Designing a nanobody against a DUF6916 domain-containing protein

How does a binder grip a surface where oily side chains lie among polar groups and exposed backbone? Covering nonpolar atoms usually pays, but a polar group stripped of its water needs a new partner. That is the problem posed by this site, built largely from beta strands, on a DUF6916 domain-containing protein from Alphaproteobacteria. All structures and outcomes here are computed rather than measured, and real binding may differ.

The target sequence is: MTQEENEMKTIADLKHDDFSVLIGETFDIGPHQAKLAKVELGPETPDEFRQQFSLTFDCPEGFAGDHNTYALSHEKIGTHAVFMSKVMGSGNKPSLQIIFG

Our starting binder, a nanobody of 120 residues, is: QVQLVESGGGLVQAGGSLRLSCAASGSTFGIIGMGWYRQAPGKQRELVAAINIFGSTTYGDFVKGRFTISRGNAKNTVYLQMNSLSVEDTAVYYCAAKRLNPAGRVDDYWGQGTQVTVSS

Modelled complex:
Amino acid sequence: MTQEENEMKTIADLKHDDFSVLIGETFDIGPHQAKLAKVELGPETPDEFRQQFSLTFDCPEGFAGDHNTYALSHEKIGTHAVFMSKVMGSGNKPSLQIIFG
Amino acid sequence: QVQLVESGGGLVQAGGSLRLSCAASGSTFGIIGMGWYRQAPGKQRELVAAINIFGSTTYGDFVKGRFTISRGNAKNTVYLQMNSLSVEDTAVYYCAAKRLNPAGRVDDYWGQGTQVTVSS
């Protein structure tokens, strides 16, 4: 198996543990950069469904985007199309959230 | 497949309140978020409110604290409490759900819509 095949997981193969080790690191979300602040594991799921988890990013200053599909990129996970939501964060500041499952 | 059924729309006087309900049925495991969009004649459909399975919410800028989205005791039901309604809120309100499929793609599902009419 080539190194490229081993480095490029599909979005369906990514698990919360792949992201927990990356908390504090900067990801590309479309044309923007955002720091991963939190990873939350969802409830237990039936065997035919993967367990859901969420990524919460600090919303970068000047973020003009809205709910949409973006390219999420990081050296260790590659590039994936994900649905990103701008959600109510701590204090008066929004956060960016992506849910996997 | 996911089926979404809205209820609670109708005619209301300006300054009044309405509560919209939406229930999802069918293949609902994998729903990661539900919400409300609205569309007035000749205008683009716009986000009103959304809530996800982690409890995070989002509101359209025009809401300005007047509307509140919540989840029912059944996790596949959402409500939109609409207060301080004005004529500009007249629209068809659509329930929407986002379902994450096993391949990691998000599919959108829409209800048939419920009319909200605000009279002056």

Residues are numbered sequentially along each chain, not by an antibody scheme. Of the binder's three loops, CDR1 lies against target F49 and I99, CDR2 spreads over the strands bearing target S54, V87 and Q97, and CDR3 meets target F83 and the end of that chain. Every mutation is made in the binder, and each mutant is compared with the parent sequence, the best design so far.

Does N101T, in CDR3, tend to improve or spoil binding?

Prediction: It seems to do neither. The asparagine only grazes target G101, and threonine makes no lasting contact, so there is probably little at stake in swapping these small polar residues. We keep N101.

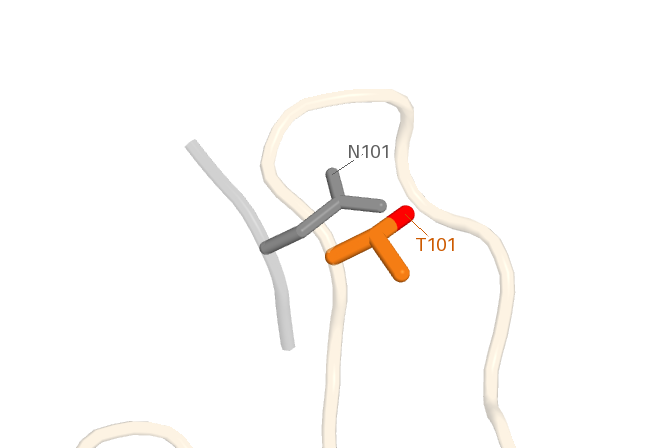
N101T, with the old side chain gray and the new one orange; target residues, blue in the close-ups, are here too distant to be drawn. Throughout, dashed lines are the polar contacts of just the one model drawn; only those that persist from model to model count as bonds in the text.

What is the verdict on N52T, in CDR2?

Prediction: Favourable, with improved binding. Threonine, like asparagine, hydrogen-bonds to target Q97 and rests against target I99, while binder Y59 gains a contact with target M88. A hydroxyl paired with a methyl may suit these neighbours, one polar and one oily, although the position's unchanged contacts do not explain the gain. T52 enters the parent sequence.

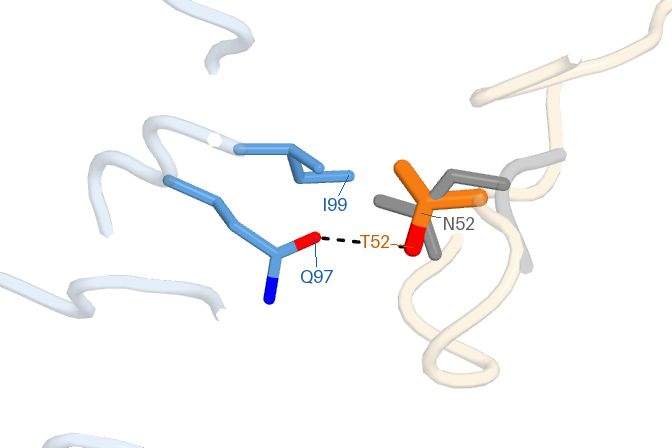
N52T beside target Q97 and I99.

Does the G33M mutant bind more tightly than the parent sequence?

Prediction: Yes, more tightly. Glycine at this CDR1 position has no steady partner, whereas methionine just reaches target F83 and S85. Its flexible, nonpolar chain may fill spare room beside the aromatic ring, though the contact is light. Binder Y59 loses its contact with target M88, but the balance is favourable and we carry M33 forward.

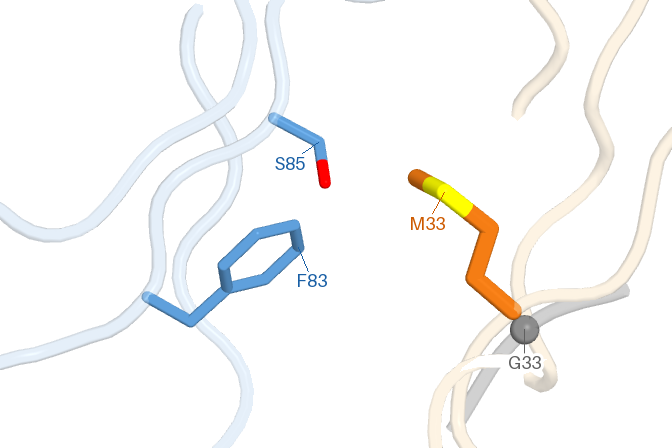
G33M near target F83 and S85.

Would you expect V106Y, in CDR3, to help binding or spoil it?

Prediction: It tends to spoil it. Valine lies against target F83. Tyrosine keeps that contact, adds target V82 and hydrogen-bonds to the backbone of target F83 and I99, while binder L47 meets target H67. These gains do not explain the loss; perhaps accommodating the ring costs more than it returns here. The parent sequence is unchanged.

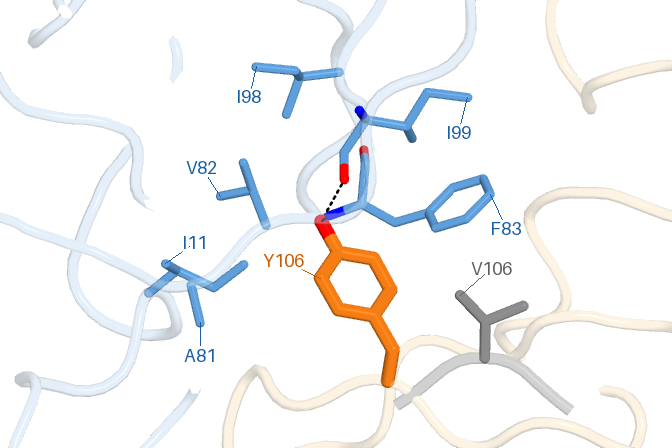
V106Y among target I11, V82, F83 and I99.

How should we judge L100K, also in CDR3?

Prediction: Very unfavourable, with much weaker binding. Leucine covers target F100 and G101. Lysine gives up that packing for a hydrogen bond to the backbone of target I99, and binder I53 parts from target Q52. The likely trouble is that a charge, costly to remove from water, replaces a nonpolar fit. Leucine stays.

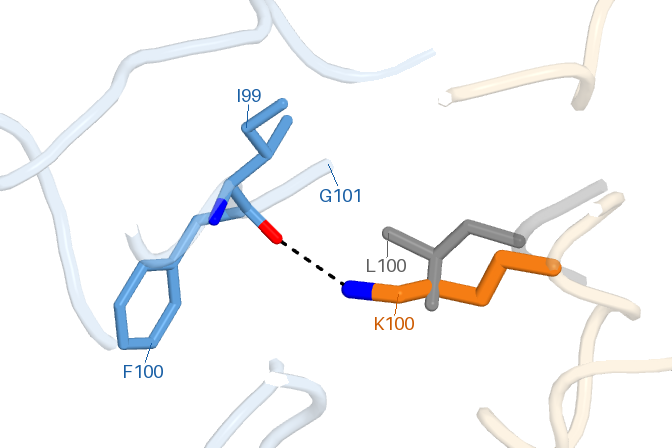
L100K with target I99, F100 and G101.

Does F29S, in CDR1, give a tighter hold on the target?

Prediction: No, a looser one. Phenylalanine lies across target T45, P46 and F49, while serine merely brushes target P46 and Q52. Proline and aromatic rings are good partners for a phenyl group, and serine is presumably too small and polar to replace it. We retain F29.

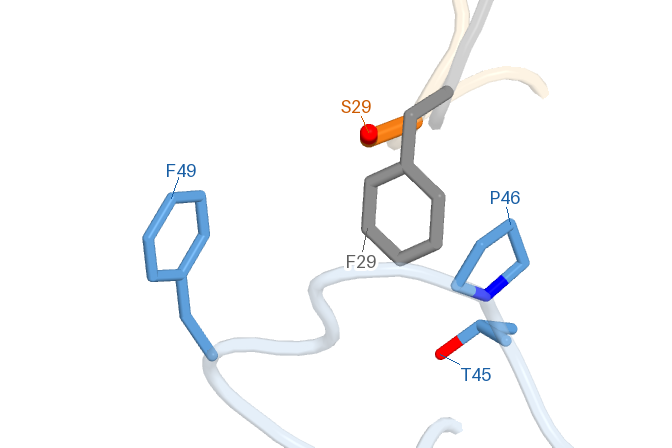
F29S next to target T45, P46 and F49.

Taken together, do I32V, T52E, F54R and K98G improve binding or spoil it?

Prediction: They spoil it badly. In the parent sequence, binder I32 and K98 touch target F83, binder T52 bonds to target Q97, and binder F54 nestles among target E40, L41, G42, F53, S54 and I99. The mutant cannot be placed reliably, so its contacts are unknown. Trimming two side chains and adding two charges to CDR2 plausibly disrupts the packing, but we cannot single out a culprit. None is kept.

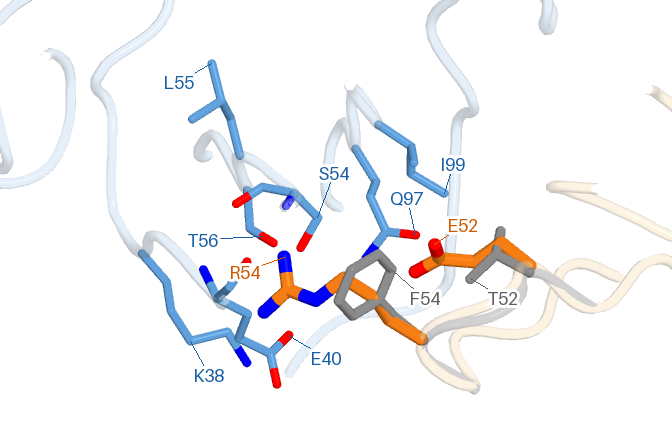
F54R and T52E, with the mutant laid onto the earlier design's pose, near target E40, S54, Q97 and I99.

What is the verdict on L100F?

Prediction: Unfavourable, with weaker binding. The new ring preserves leucine's contacts with target F100 and G101 and also reaches target I11. Nothing in these contacts accounts for the decline, but a larger nonpolar side chain is evidently no guarantee of a better fit. The parent sequence keeps leucine.

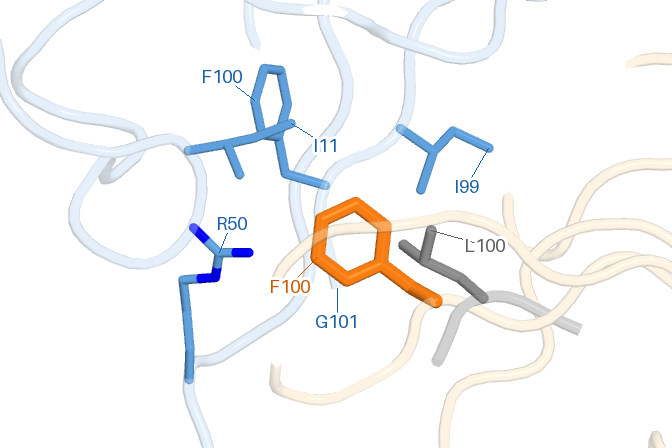
L100F among target I11, R50, F100 and G101.

Does a mutant carrying T52N, T58I, A103G and D107L bind more tightly?

Prediction: No, about as tightly. Binder N52 keeps the contacts with target Q97 and I99, and binder I58 settles against target V87, which threonine only skims. In CDR3, G103 grazes target I11 and position 107 stays out of contact. Since threonine beat asparagine at 52 earlier, the other mutations may be offsetting its removal. We adopt none of them.

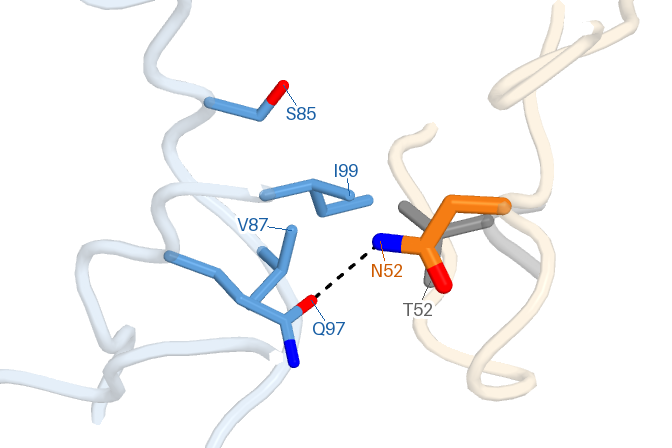
T52N with target S85, V87, Q97 and I99.

Is binding helped or harmed by combining T58I, K98I, L100F and D107L?

Prediction: It is harmed. Binder I58 again meets target V87, binder I98 takes over lysine's contact with target F83, and binder L107 finds no partner. The ring at 100 adds target I11, as before. L100F is the natural suspect because it loses on its own, although the others may contribute. The set is dropped.

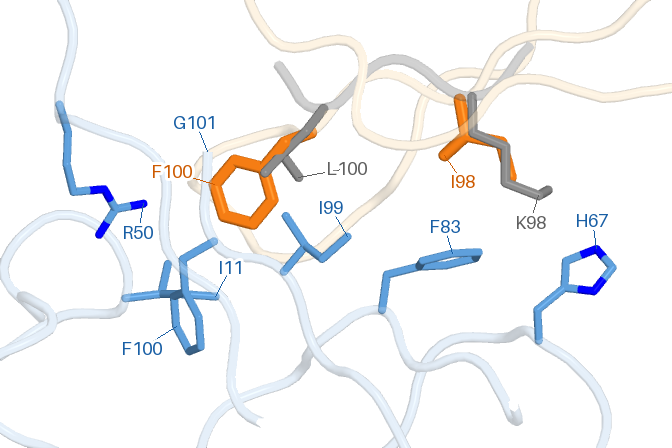
L100F and K98I near target I11, F83, F100 and G101.

How do M33L, T58I, K98I and R105Y fare together?

Prediction: Neutral, with binding about unchanged. Binder L33 sits more firmly on target F83 than methionine does, and binder I98 replaces lysine against the same ring. Binder I58 and L47 engage target V87 and H67 respectively, while position 105 remains unengaged. The added nonpolar contact brings no clear benefit, and the parent sequence stands.

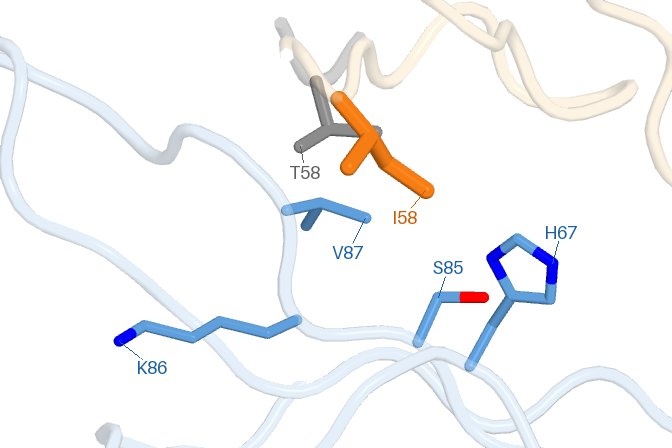
T58I beside target H67, S85, K86 and V87.

Does I32L, in CDR1, tighten binding?

Prediction: No, it loosens it greatly. Both isomers touch target F83 and I99, but with leucine, binder I53 loses target Q52 and binder L100 loses target F100. Moving the branch by one carbon may change how the whole nanobody seats itself, which would explain losses in the other two loops. I32 remains.

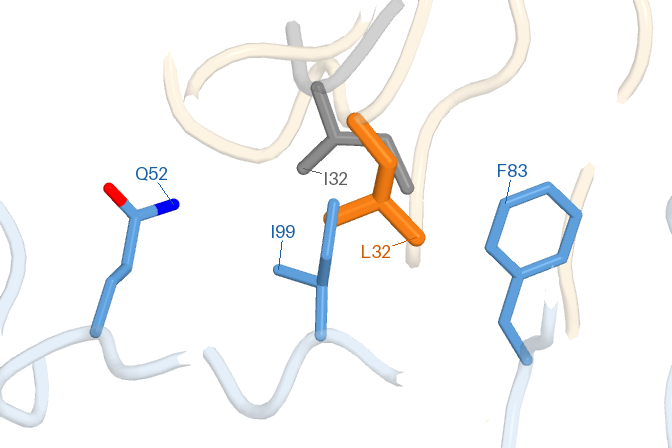
I32L with target Q52, F83 and I99.

Do I53T, T58Y, K98I and V106Y together tend to improve or spoil binding?

Prediction: They tend to improve it. Binder T53 hydrogen-bonds to target Q52, giving that amide a polar partner where isoleucine offers only packing. Binder Y58 spreads over target H67, K86, V87 and M88, a patch threonine hardly reaches. Binder I98 stays on target F83, and binder Y106 touches target I11, V82 and F83 while bonding to the backbone of target I99. Elsewhere, the backbone of binder I31 bonds to target Q52, binder F54 leans on that same glutamine, and binder L47 meets target H67.

Recall that V106Y alone is predicted to weaken binding. Its companions may help it fit or simply outweigh its cost, so the credit belongs to the group. All four mutations join the parent sequence.

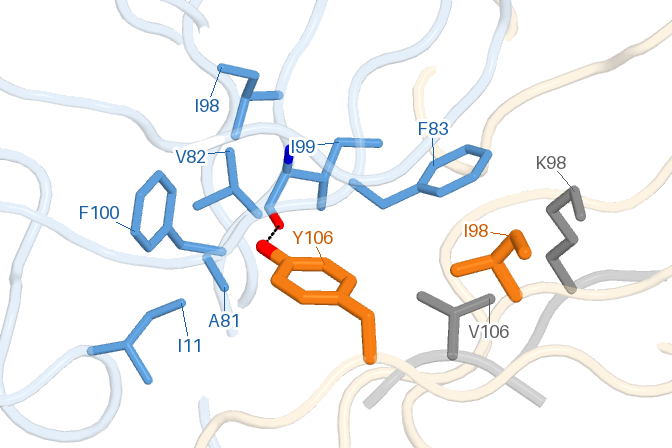
V106Y and K98I among target I11, V82, F83 and I99.

What should we make of S56K, in CDR2?

Prediction: Neutral, with binding much the same. Lysine keeps serine's contact with target V87 but loses the hydrogen bond to target Q97, and binder Y106 slips away from target I11. That bond therefore seems dispensable here. With nothing gained, we keep serine.

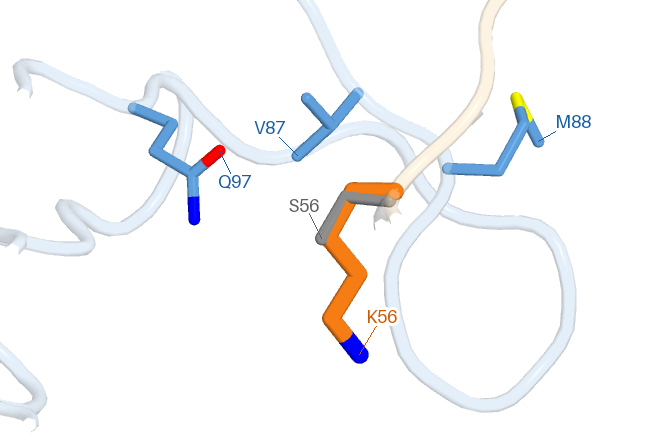
S56K near target V87, M88 and Q97.

Does the T52Y mutant hold on more tightly than the parent sequence?

Prediction: No, far less tightly. Tyrosine trades the bond to target Q97 for bonds to target H67 and S85, and presses against target S85, V87 and I99. Meanwhile binder I31 loses its bond to target Q52, and binder I32 and M33 both leave target F83. The bulky ring probably wedges CDR1 away from the surface. Threonine stays.

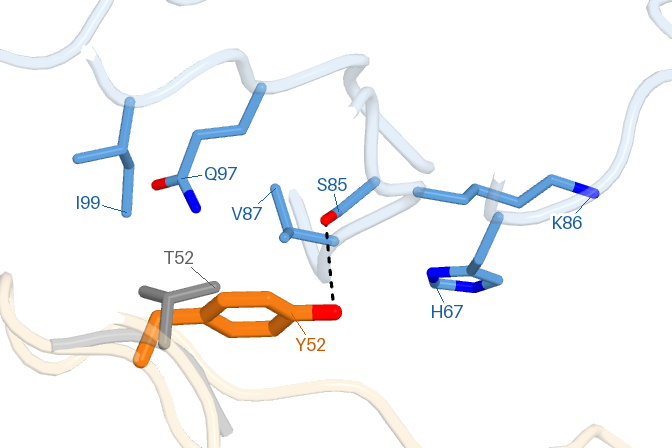
T52Y amid target H67, S85, V87, Q97 and I99.

Would G30E, S56F, I98L and P102A, made together, improve binding or spoil it?

Prediction: They spoil it severely. In the parent sequence, binder G30 and P102 lightly touch target Q52 and A12 respectively, binder S56 meets target V87 and Q97, and binder I98 rests on target F83. No trustworthy arrangement emerges for the mutant. Replacing glycine and proline could reshape the loops, or the new ring could crowd CDR2, but the cause is unresolved. All four are discarded.

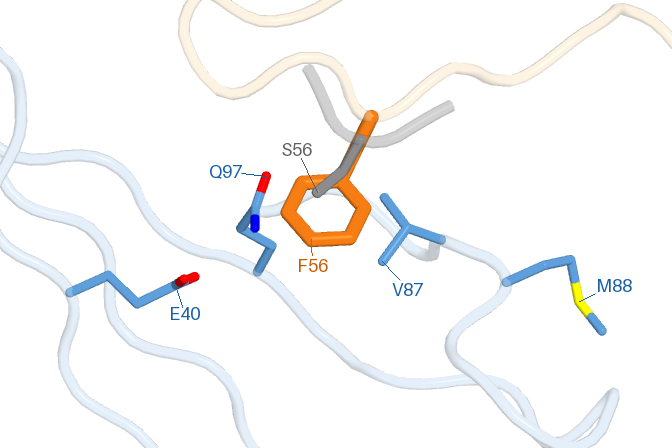
S56F with target E40, V87, M88 and Q97.

What is the verdict on L100Y?

Prediction: Neutral, with no clear change in binding. Tyrosine retains the contacts with target F100 and G101, adds target I11 and R50, and hydrogen-bonds to that arginine. Since phenylalanine loses here, the hydroxyl may repay some cost of the ring, though the parent sequence has also changed in between. Leucine is retained.

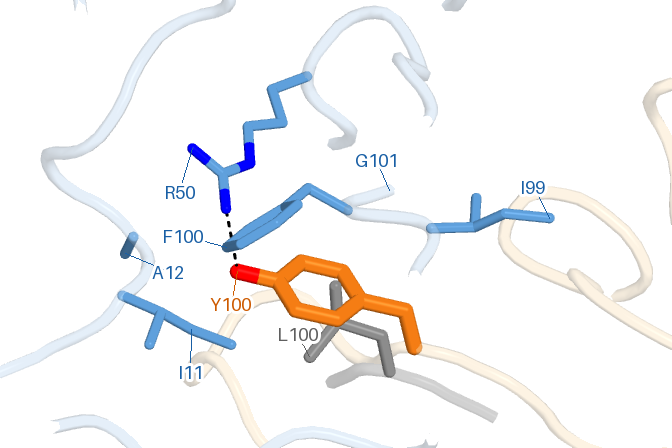
L100Y beside target I11, R50, F100 and G101.

Does G104Y, in CDR3, make for tighter binding?

Prediction: No, it is about as tight. Glycine only skims target I11 and A81, whereas tyrosine lies against target I11, A12 and R50. The added packing may be cancelled by losing glycine's backbone freedom, but the contacts cannot tell us. We keep G104.

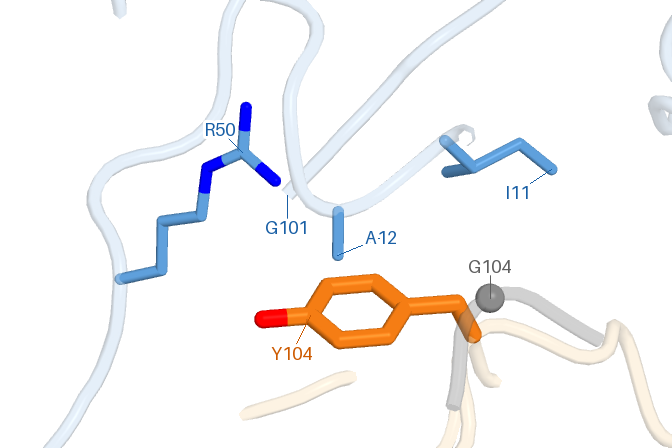
G104Y near target I11, A12, R50 and G101.

Does the combination of M33F, T52L, S56L and Y106M help or hurt binding?

Prediction: It hurts it greatly. In the parent sequence, binder M33 and Y106 both touch target F83, binder T52 and S56 bond to target Q97, and binder Y106 bonds to the backbone of target I99. The mutant's placement is too uncertain to read contacts from. Removing three hydroxyls while adding bulk may strand polar groups and crowd the interface, though no single mutation can be blamed. The parent sequence stands.

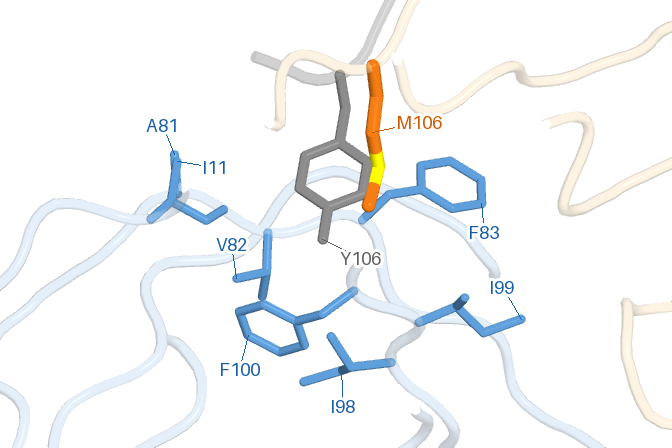
Y106M among target I11, V82, F83 and I99.

The best design overall thus carries G33M, N52T, I53T, T58Y, K98I and V106Y. It is predicted to bind far better than the starting nanobody, with moderate confidence in the modelled interface.

Its sequence is: QVQLVESGGGLVQAGGSLRLSCAASGSTFGIIMMGWYRQAPGKQRELVAAITTFGSTYYGDFVKGRFTISRGNAKNTVYLQMNSLSVEDTAVYYCAAIRLNPAGRYDDYWGQGTQVTVSS

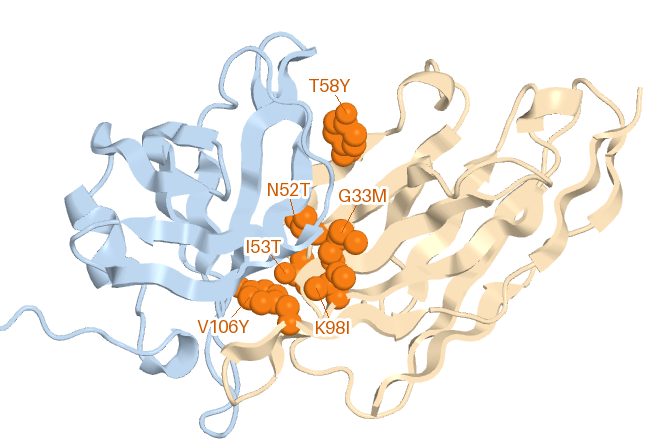
The whole final complex, with the target pale blue, the binder pale orange and side chains that differ from the start as orange spheres.

So what does this target want from a binder? The predictions favour well-shaped nonpolar cover for target F83 and I99, with isoleucine at binder position 32 and a side chain such as methionine at 33. They favour a phenyl ring at 29 against target F49, and leucine at 100 against the end of the target chain, with tyrosine tolerated. Binder F54 makes broad contacts and looks worth preserving, although it is never changed alone.

Around that packing, they favour compact polar partners: binder T52 for target Q97, and a preserved backbone bond between binder T57 and target M88. Binder T53 for target Q52, Y58 across the patch around target V87, and I98 and Y106 beside target F83 are favoured as a set. Binder positions 56, 101 and 104 each tolerate the single mutation tried, without benefit.

The predictions argue against leucine at binder position 32, a bulky ring at 52, serine at 29, and lysine or phenylalanine at 100. They also disfavour the combinations that put charges at 52 and 54 or strip the hydroxyls facing target Q97. Above all, they favour side chains that fit without displacing the other loops, since extra contacts alone often bring no predicted gain.